A nanobody against the ribonuclease VapC

How do you grip a protein surface that is greasy and charged at once? Our site on VapC, a ribonuclease from Alphaproteobacteria, is mostly helical, with hydrophobic side chains lying among arginines and glutamates. A binder has to cover the former without stranding the latter away from water.

Here is the target: MTAVLDASAALAVIFGEPGEARVRRAMNAGAAMSTVNLAEVVARLARIGRSRDEIARVRESLMAGLAFIDVDESVAVEAGLAIVVTRDHGLSLGDRICLMLAKARGVPVLTADGGMAAVADGLGVTVELIR

And here is our starting nanobody: DVQLQESGGGLVQAGGSLRLSCAASGSISSFFIVGWWRQAPGKEREFVARILVAGITILADSVKGRFTISIDSAENTLALQMNRLKPEDTAVYYCFAWNRGDYWGQGTQVTVSS

The predicted pose of the binder on its target:
Amino acid sequence: MTAVLDASAALAVIFGEPGEARVRRAMNAGAAMSTVNLAEVVARLARIGRSRDEIARVRESLMAGLAFIDVDESVAVEAGLAIVVTRDHGLSLGDRICLMLAKARGVPVLTADGGMAAVADGLGVTVELIR
Amino acid sequence: DVQLQESGGGLVQAGGSLRLSCAASGSISSFFIVGWWRQAPGKEREFVARILVAGITILADSVKGRFTISIDSAENTLALQMNRLKPEDTAVYYCFAWNRGDYWGQGTQVTVSS
Repeated sequence: MTAVLDASAALAVIFGEPGEARVRRAMNAGAAMSTVNLAEVVARLARIGRSRDEIARVRESLMAGLAFIDVDESVAVEAGLAIVVTRDHGLSLGDRICLMLAKARGVPVLTADGGMAAVADGLGVTVELIR
Repeated sequence: DVQLQESGGGLVQAGGSLRLSCAASGSISSFFIVGWWRQAPGKEREFVARILVAGITILADSVKGRFTISIDSAENTLALQMNRLKPEDTAVYYCFAWNRGDYWGQGTQVTVSS
């Protein structure tokens, strides 16, 4: 495992957005994503009108390049505590879970969200912007 | 190893059409992503169109309604139909495939004259 992706990074690969090449390299080397961030990807696809069957096919295809990690109690506690650092940066619970999963694994987060980069030092997590 | 070879590029007048083709040495329908990217002189390579292994097609906003991407499974080729071409579509067009590794064609030049 070389990196943890947030939803924006995964969506960049799906939709061909700037920065997707960096995300593909991480997926080639073994990337991971929390199941909470998977839910965000699924929600985005549902919001733009993709069917349950289409979304299931996308999810299955992503499993070829991503390990989906369930959130354990330790990561959940750390994500809750992270609110103290993140509250003024507009980060969601999913963002905090992504950051704390990456911290627990000693790997960077890949994201398109500058807000995540802004809290990186305060949380002791490496964040790499894909664009 | 997968090898990709583009064909069908050339010079065309604005408003015209071109059809690009990409032949693959392995089964093109088995890749997670197949698609087309392009690079204009002095610019970075940019996304044009793709098909996910699930059959979902995605086009860049700049080409929606003008370009169509398809796979011909019998011929094992990926195609890009380009209609209503504009001078800003002038670029080298690259066939691209991904499944735990990037595979790129050598590129084919498309030039749209005004």

Numbering runs sequentially along each chain, without an antibody scheme. Every structure and outcome here is a computed prediction, untested by experiment. Each mutant is built on the current lead, initially the starting design, and compared with it.

We begin with G55D in CDR2, where the glycine has no stable contact with the target. If we apply it, predicted binding goes up. The aspartate forms a salt bridge with the target's Arg57, so the likely benefit is a charge pair where there was no side chain. This becomes the current lead.

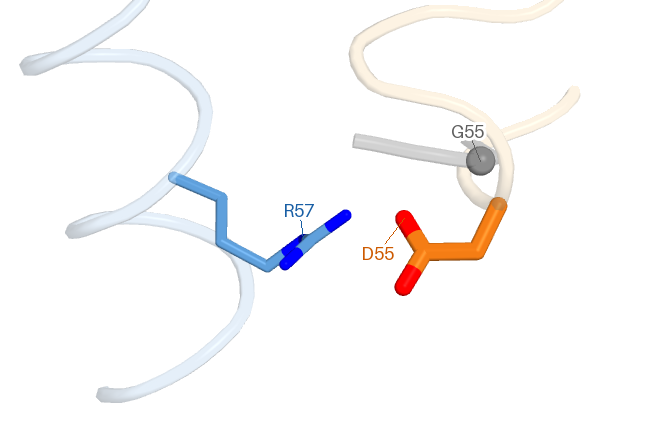
G55D beside the target's Arg57, with the old side chain gray, the new one orange and target residues blue. The close-ups each come from a single predicted structure, whose polar contacts are dashed; the text counts only contacts that most of the models share.

L52F/I56G stays in CDR2, where Leu52 grazes the target's Ile14 and Ile56 rests against its Glu54. Should we make both mutations, predicted recognition deteriorates sharply. The model cannot place this binder reliably, so we have no new contacts to read. The ring may crowd the interface, or the glycine may remove support.

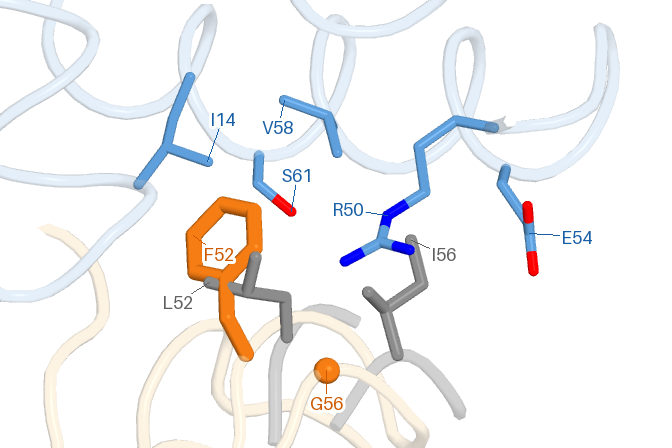
L52F/I56G among the target's Ile14, Arg50, Glu54, Val58 and Ser61.

Now take V53D/W98T. Val53 in CDR2 leans on the target's Arg57, while Trp98 in CDR3 covers its Arg24 and Met27 and hydrogen bonds to its Asn28. The predicted affinity comes out far behind the current lead. Again the binding geometry is uncertain. Both mutations trade nonpolar surface for small polar groups, and either could be responsible.

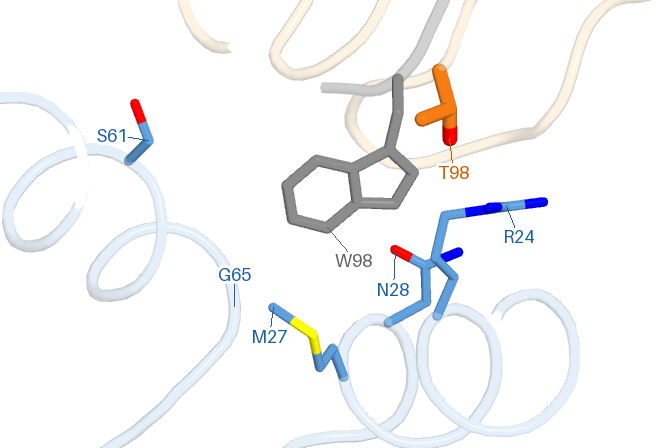
W98T near the target's Arg24, Met27 and Asn28.

I56V/D102Q alters the isoleucine against the target's Glu54 and the CDR3 aspartate that forms a salt bridge with its Arg24. With these applied, computed binding drops steeply. Valine touches the target's Glu54 and Val58, glutamine offers Arg24 only a neutral hydrogen bond, and the binder's Gly101 loses its backbone bond to the target's Asn28. The missing charge is a plausible culprit, though not isolated.

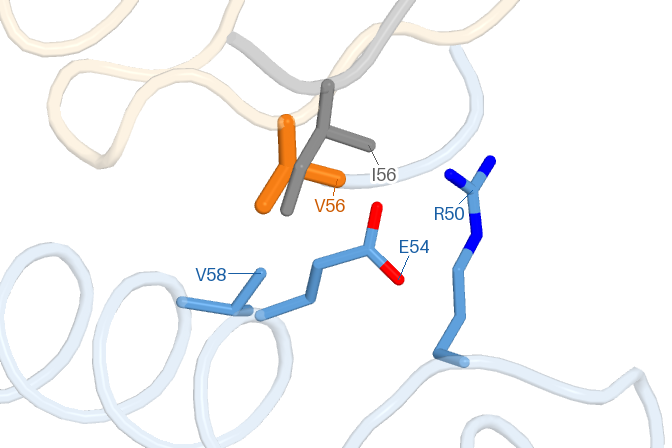
I56V beside the target's Arg50, Glu54 and Val58.

W98F replaces just the tryptophan that lies over the target's Arg24 and Met27 and bonds to its Asn28. Should we make it, recognition is expected to improve. Phenylalanine gives up the hydrogen bond but keeps the packing, and the binder's Phe32 shifts from the target's Ala64 to Leu62. Perhaps a smaller ring lets the surfaces settle together. We carry W98F forward.

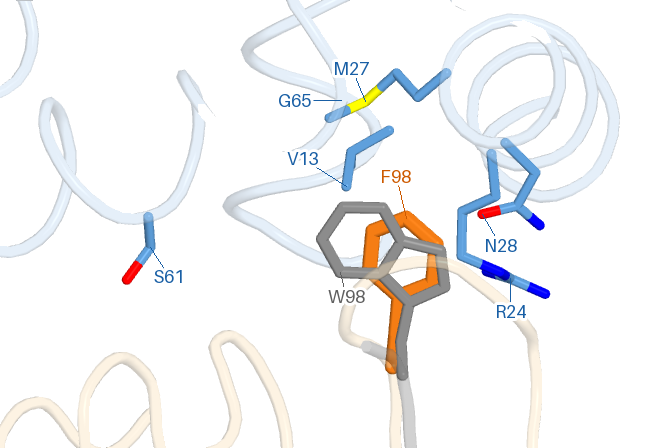
W98F with the target's Val13, Arg24, Met27 and Asn28.

In T57I/G101A, the CDR2 threonine only brushes the target's Arg50, and the CDR3 glycine bonds through its backbone to the target's Asn28. The modelled affinity comes out far ahead. Each new side chain touches that same partner only lightly, but the binder's Arg100 now lies against the target's Asn28 and hydrogen bonds to the backbone of Met27 and Asn28. Alanine may favor a better loop shape, although we cannot divide the credit. Both mutations join the current lead.

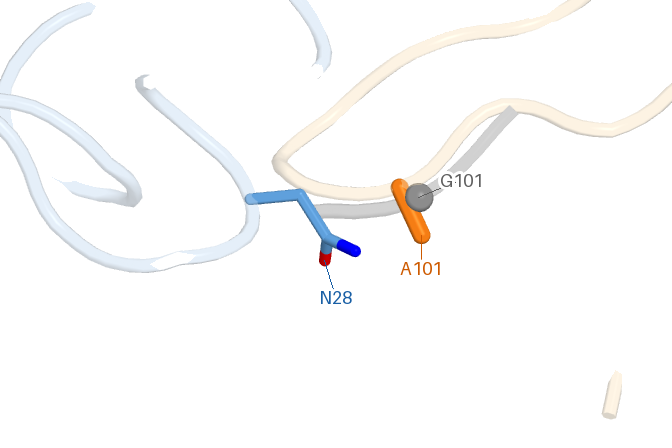
G101A next to the target's Asn28.

F98W revisits tryptophan in this new setting, replacing the ring over the target's Arg24 and Met27. If we apply it, predicted binding falls a long way. The bond to the target's Asn28 returns, yet the binder's Phe32 and Val53 leave the target's Val58, and its Ile33 leaves the target's Val13. The larger ring seems to gain a hydrogen bond at the expense of hydrophobic fit elsewhere.

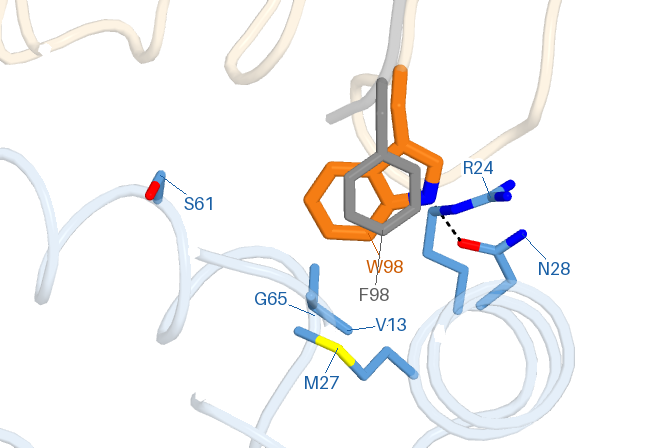
F98W with the target's Val13, Arg24, Met27 and Asn28.

F32S/I33F takes us to CDR1, where Phe32 spans the target's Val58, Ser61 and Leu62, and Ile33 meets its Val13. Should both change, modelled recognition deteriorates badly. Serine hydrogen bonds to the target's Ser61, and both new residues touch its Leu62, but neither covers Val13 or Val58. The binder's Asp55 also loses its salt bridge. The polar gains apparently cannot repay these losses.

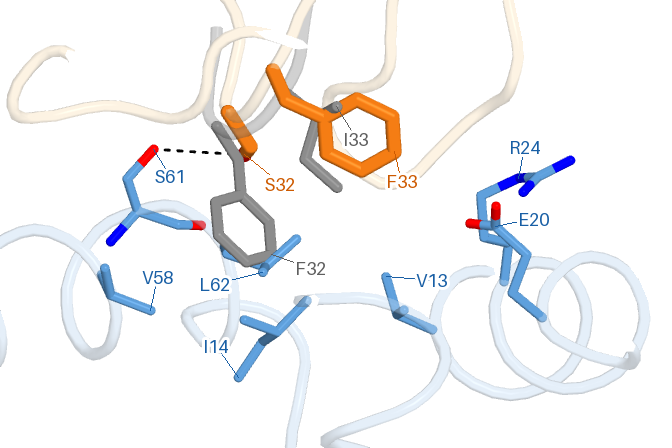
F32S/I33F facing the target's Val13, Val58, Ser61 and Leu62.

I56R puts a positive charge where isoleucine lies against the target's Arg50 and Glu54. Its predicted affinity trails the current lead by a wide margin, and no dependable bound arrangement emerges. You might expect pairing with the glutamate, but the target's arginine is also close, and the spot may simply suit a compact hydrophobe.

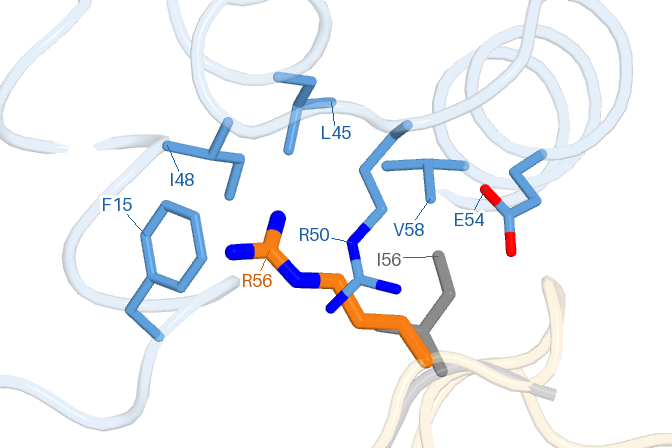
I56R laid onto the earlier design's pose, near the target's Phe15, Arg50, Glu54 and Val58.

F32V/I58W changes the ring on the target's Val58, Ser61 and Leu62, along with the CDR2 isoleucine on its Phe15. If we apply the pair, computed binding goes down heavily. Tryptophan keeps Phe15 and adds the target's Ile48 and Arg50, but valine misses Val58, and the binder's Ile33 and Phe98 lose the target's Val13 and Met27, respectively. Extra contact at one edge probably cannot offset loosening elsewhere.

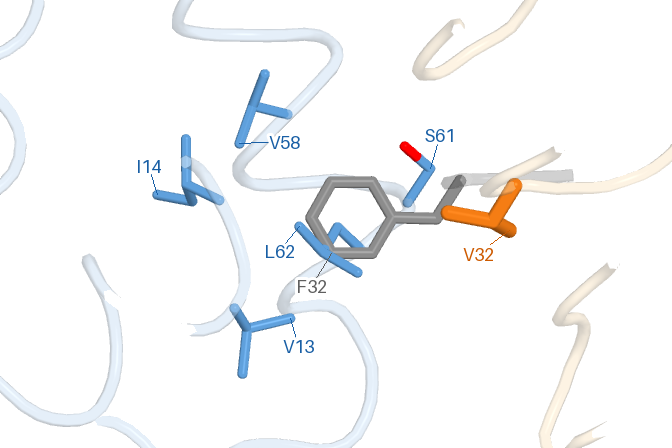
F32V near the target's Val58, Ser61 and Leu62.

F32M/F96L replaces that same CDR1 ring and the CDR3 phenylalanine against the target's Arg24. Should we make these mutations, predicted recognition deteriorates. Methionine holds the target's Ser61 and Leu62 but not Val58, which the binder's Leu52 picks up while leaving the target's Ile14. Leucine at 96 hardly reaches Arg24. Losing either flat aromatic face could explain the decline.

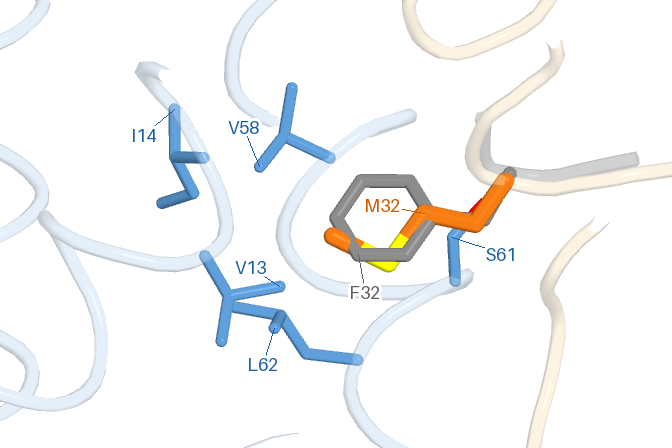
F32M near the target's Val58, Ser61 and Leu62.

With I57V/F98L, we trim the isoleucine skimming the target's Arg50 and replace the ring over its Arg24 and Met27. The expected affinity comes out far behind. Valine has no lasting contact, leucine keeps only Arg24, and the binder's Arg100 loses its bond to the target's Met27 backbone. Leucine may fill this space poorly, though the valine could contribute too.

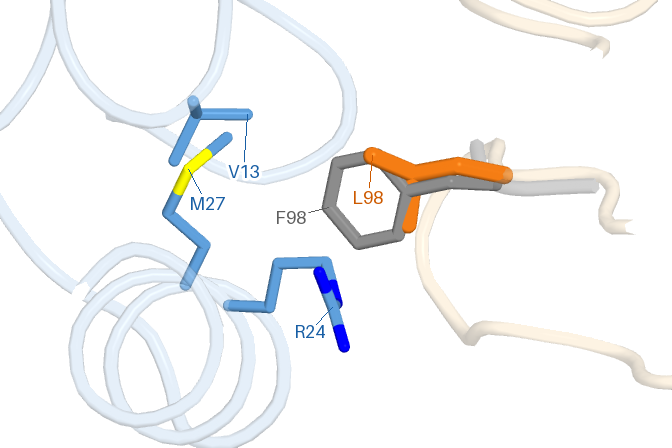
F98L with the target's Val13, Arg24 and Met27.

Consider I33V/R100I. Ile33 sits on the target's Val13, while Arg100 bonds to the backbone of its Met27 and Asn28 and lies along Asn28, Ala64 and Gly65. If both are mutated, predicted binding drops sharply. Valine scarcely reaches Val13. Isoleucine keeps Ala64 and Asn28, bonding to the latter through its own backbone, but its side chain cannot donate hydrogen bonds. Those losses, and a broken salt bridge at the binder's Asp55, may all matter.

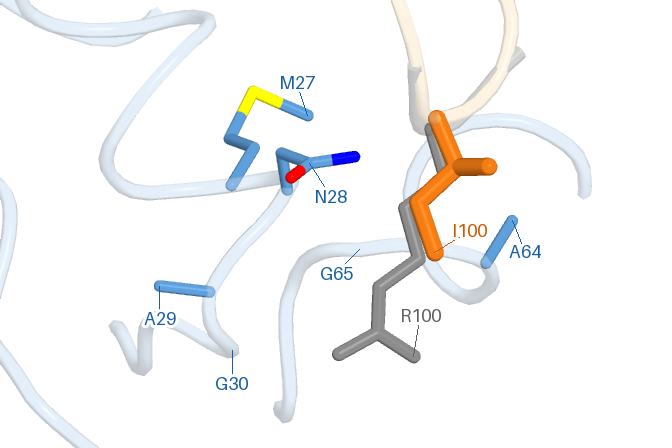
R100I beside the target's Met27, Asn28, Ala64 and Gly65.

I58L swaps the isoleucine on the target's Phe15 for its isomer. Should we make it, computed recognition weakens. Leucine still meets Phe15, but the binder's framework residue Phe47 loses the target's Gly16. The different branching presumably disturbs neighboring packing.

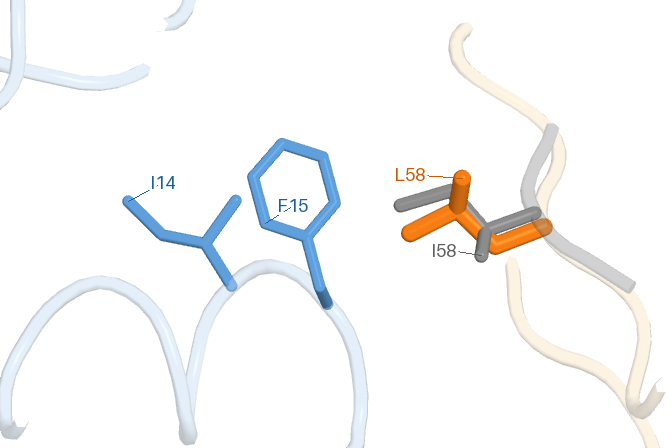
I58L beside the target's Ile14 and Phe15.

D102L replaces the aspartate that both lies against the target's Arg24 and pairs with its charge. The predicted affinity falls far short of the current lead. Leucine makes only glancing contact, the binder's Phe96 also leaves Arg24, and its Asp55 loses the target's Arg57. Together with the glutamine mutant, this suggests the negative charge helps hold the interface in register.

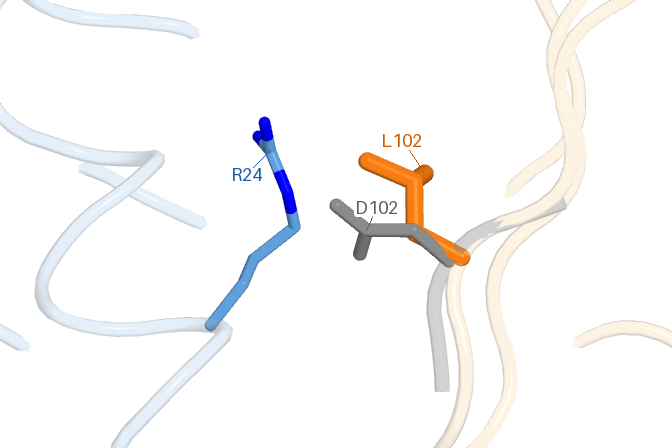
D102L next to the target's Arg24.

I33L tries the isomer swap on the residue resting against the target's Val13. If we apply it, modelled binding goes down. Leucine just grazes Val13, and nothing else changes contact, so isoleucine's shape probably reaches this spot better.

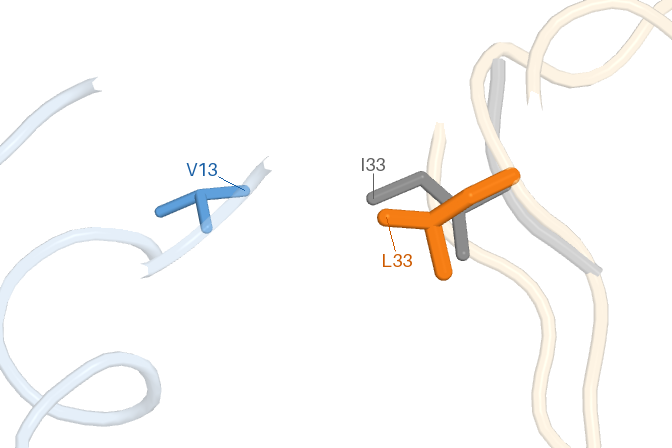
I33L next to the target's Val13.

F96V changes only the ring at 96, which lies against the target's Arg24. Should we make it, predicted recognition deteriorates greatly. Valine holds no stable contact with the target. Arginine often stacks well against aromatic faces, which neither this valine nor the earlier leucine can supply.

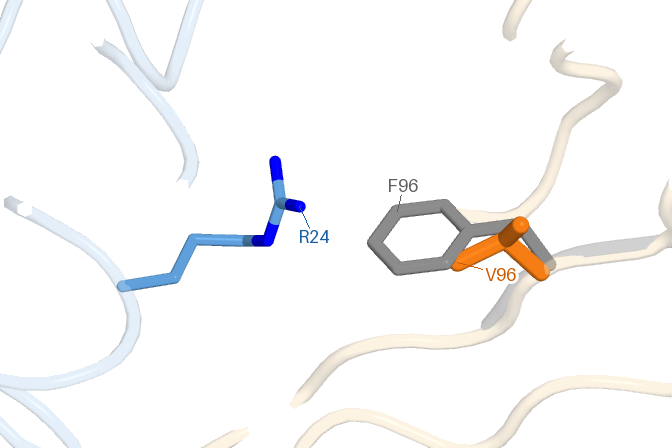
F96V near the target's Arg24.

V53W/I56Q alters the valine on the target's Arg57 and Val58 and the isoleucine on its Arg50 and Glu54. The computed affinity comes out far behind. Tryptophan keeps only Val58, glutamine merely brushes Arg50, and the binder's Ile33 and Leu52 lose the target's Val13 and Ile14. Added bulk, added polarity or both may unseat the loop.

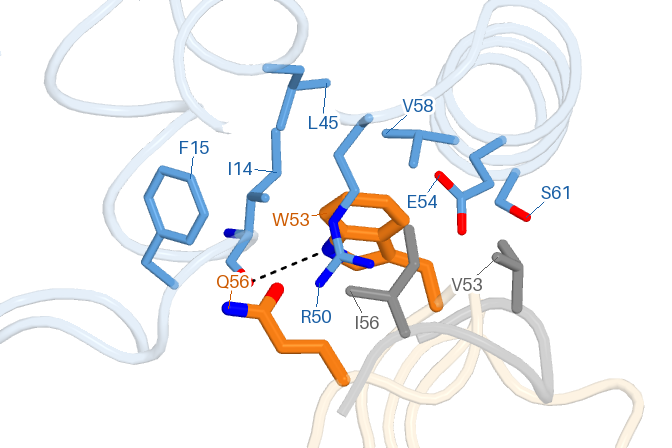
V53W/I56Q among the target's Ile14, Arg50, Glu54 and Val58.

Our best design therefore carries G55D/T57I/W98F/G101A. It has a confidently modelled interface and is predicted to bind far better than the start.

Its sequence is: DVQLQESGGGLVQAGGSLRLSCAASGSISSFFIVGWWRQAPGKEREFVARILVADIIILADSVKGRFTISIDSAENTLALQMNRLKPEDTAVYYCFAFNRADYWGQGTQVTVSS

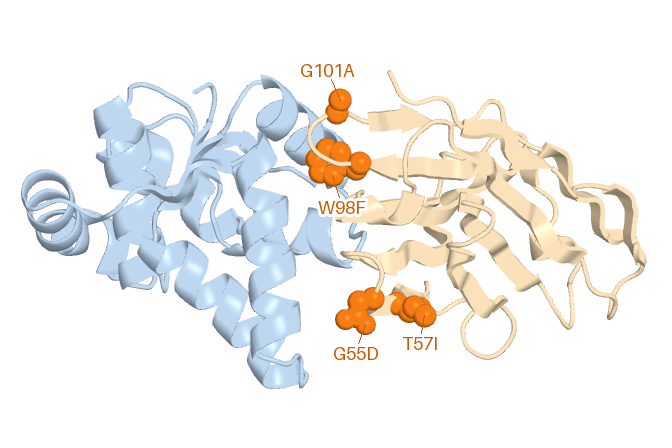
The final complex, with the target pale blue, the binder pale orange and side chains that differ from the start as orange spheres.

So what does this target want? Around its Arg24, the predictions favor a negative charge at binder position 102 and phenylalanines at 96 and 98, the latter also covering the target's Met27. They favor aspartate at 55 for the target's Arg57, and isoleucines at 33, 56 and 58 for its Val13, its Arg50 and Glu54, and its Phe15, respectively.

With less certainty, since these were changed only in pairs, they favor the binder's Phe32 and Val53 around the target's Val58, its Leu52 on the target's Ile14, its Arg100 against the target's backbone at Met27 and Asn28, and Ile57 together with Ala101. The binder's Arg50, which forms a salt bridge with the target's Glu20, was never varied.

The predictions argue against tryptophan at binder position 98, arginine at 56, a small side chain at 96 and a neutral one at 102. Even leucine for isoleucine carries a predicted cost at 33 and 58. On this surface, they favor preserving close hydrophobic fit and well-placed charge pairs over adding a hydrogen bond that disturbs them.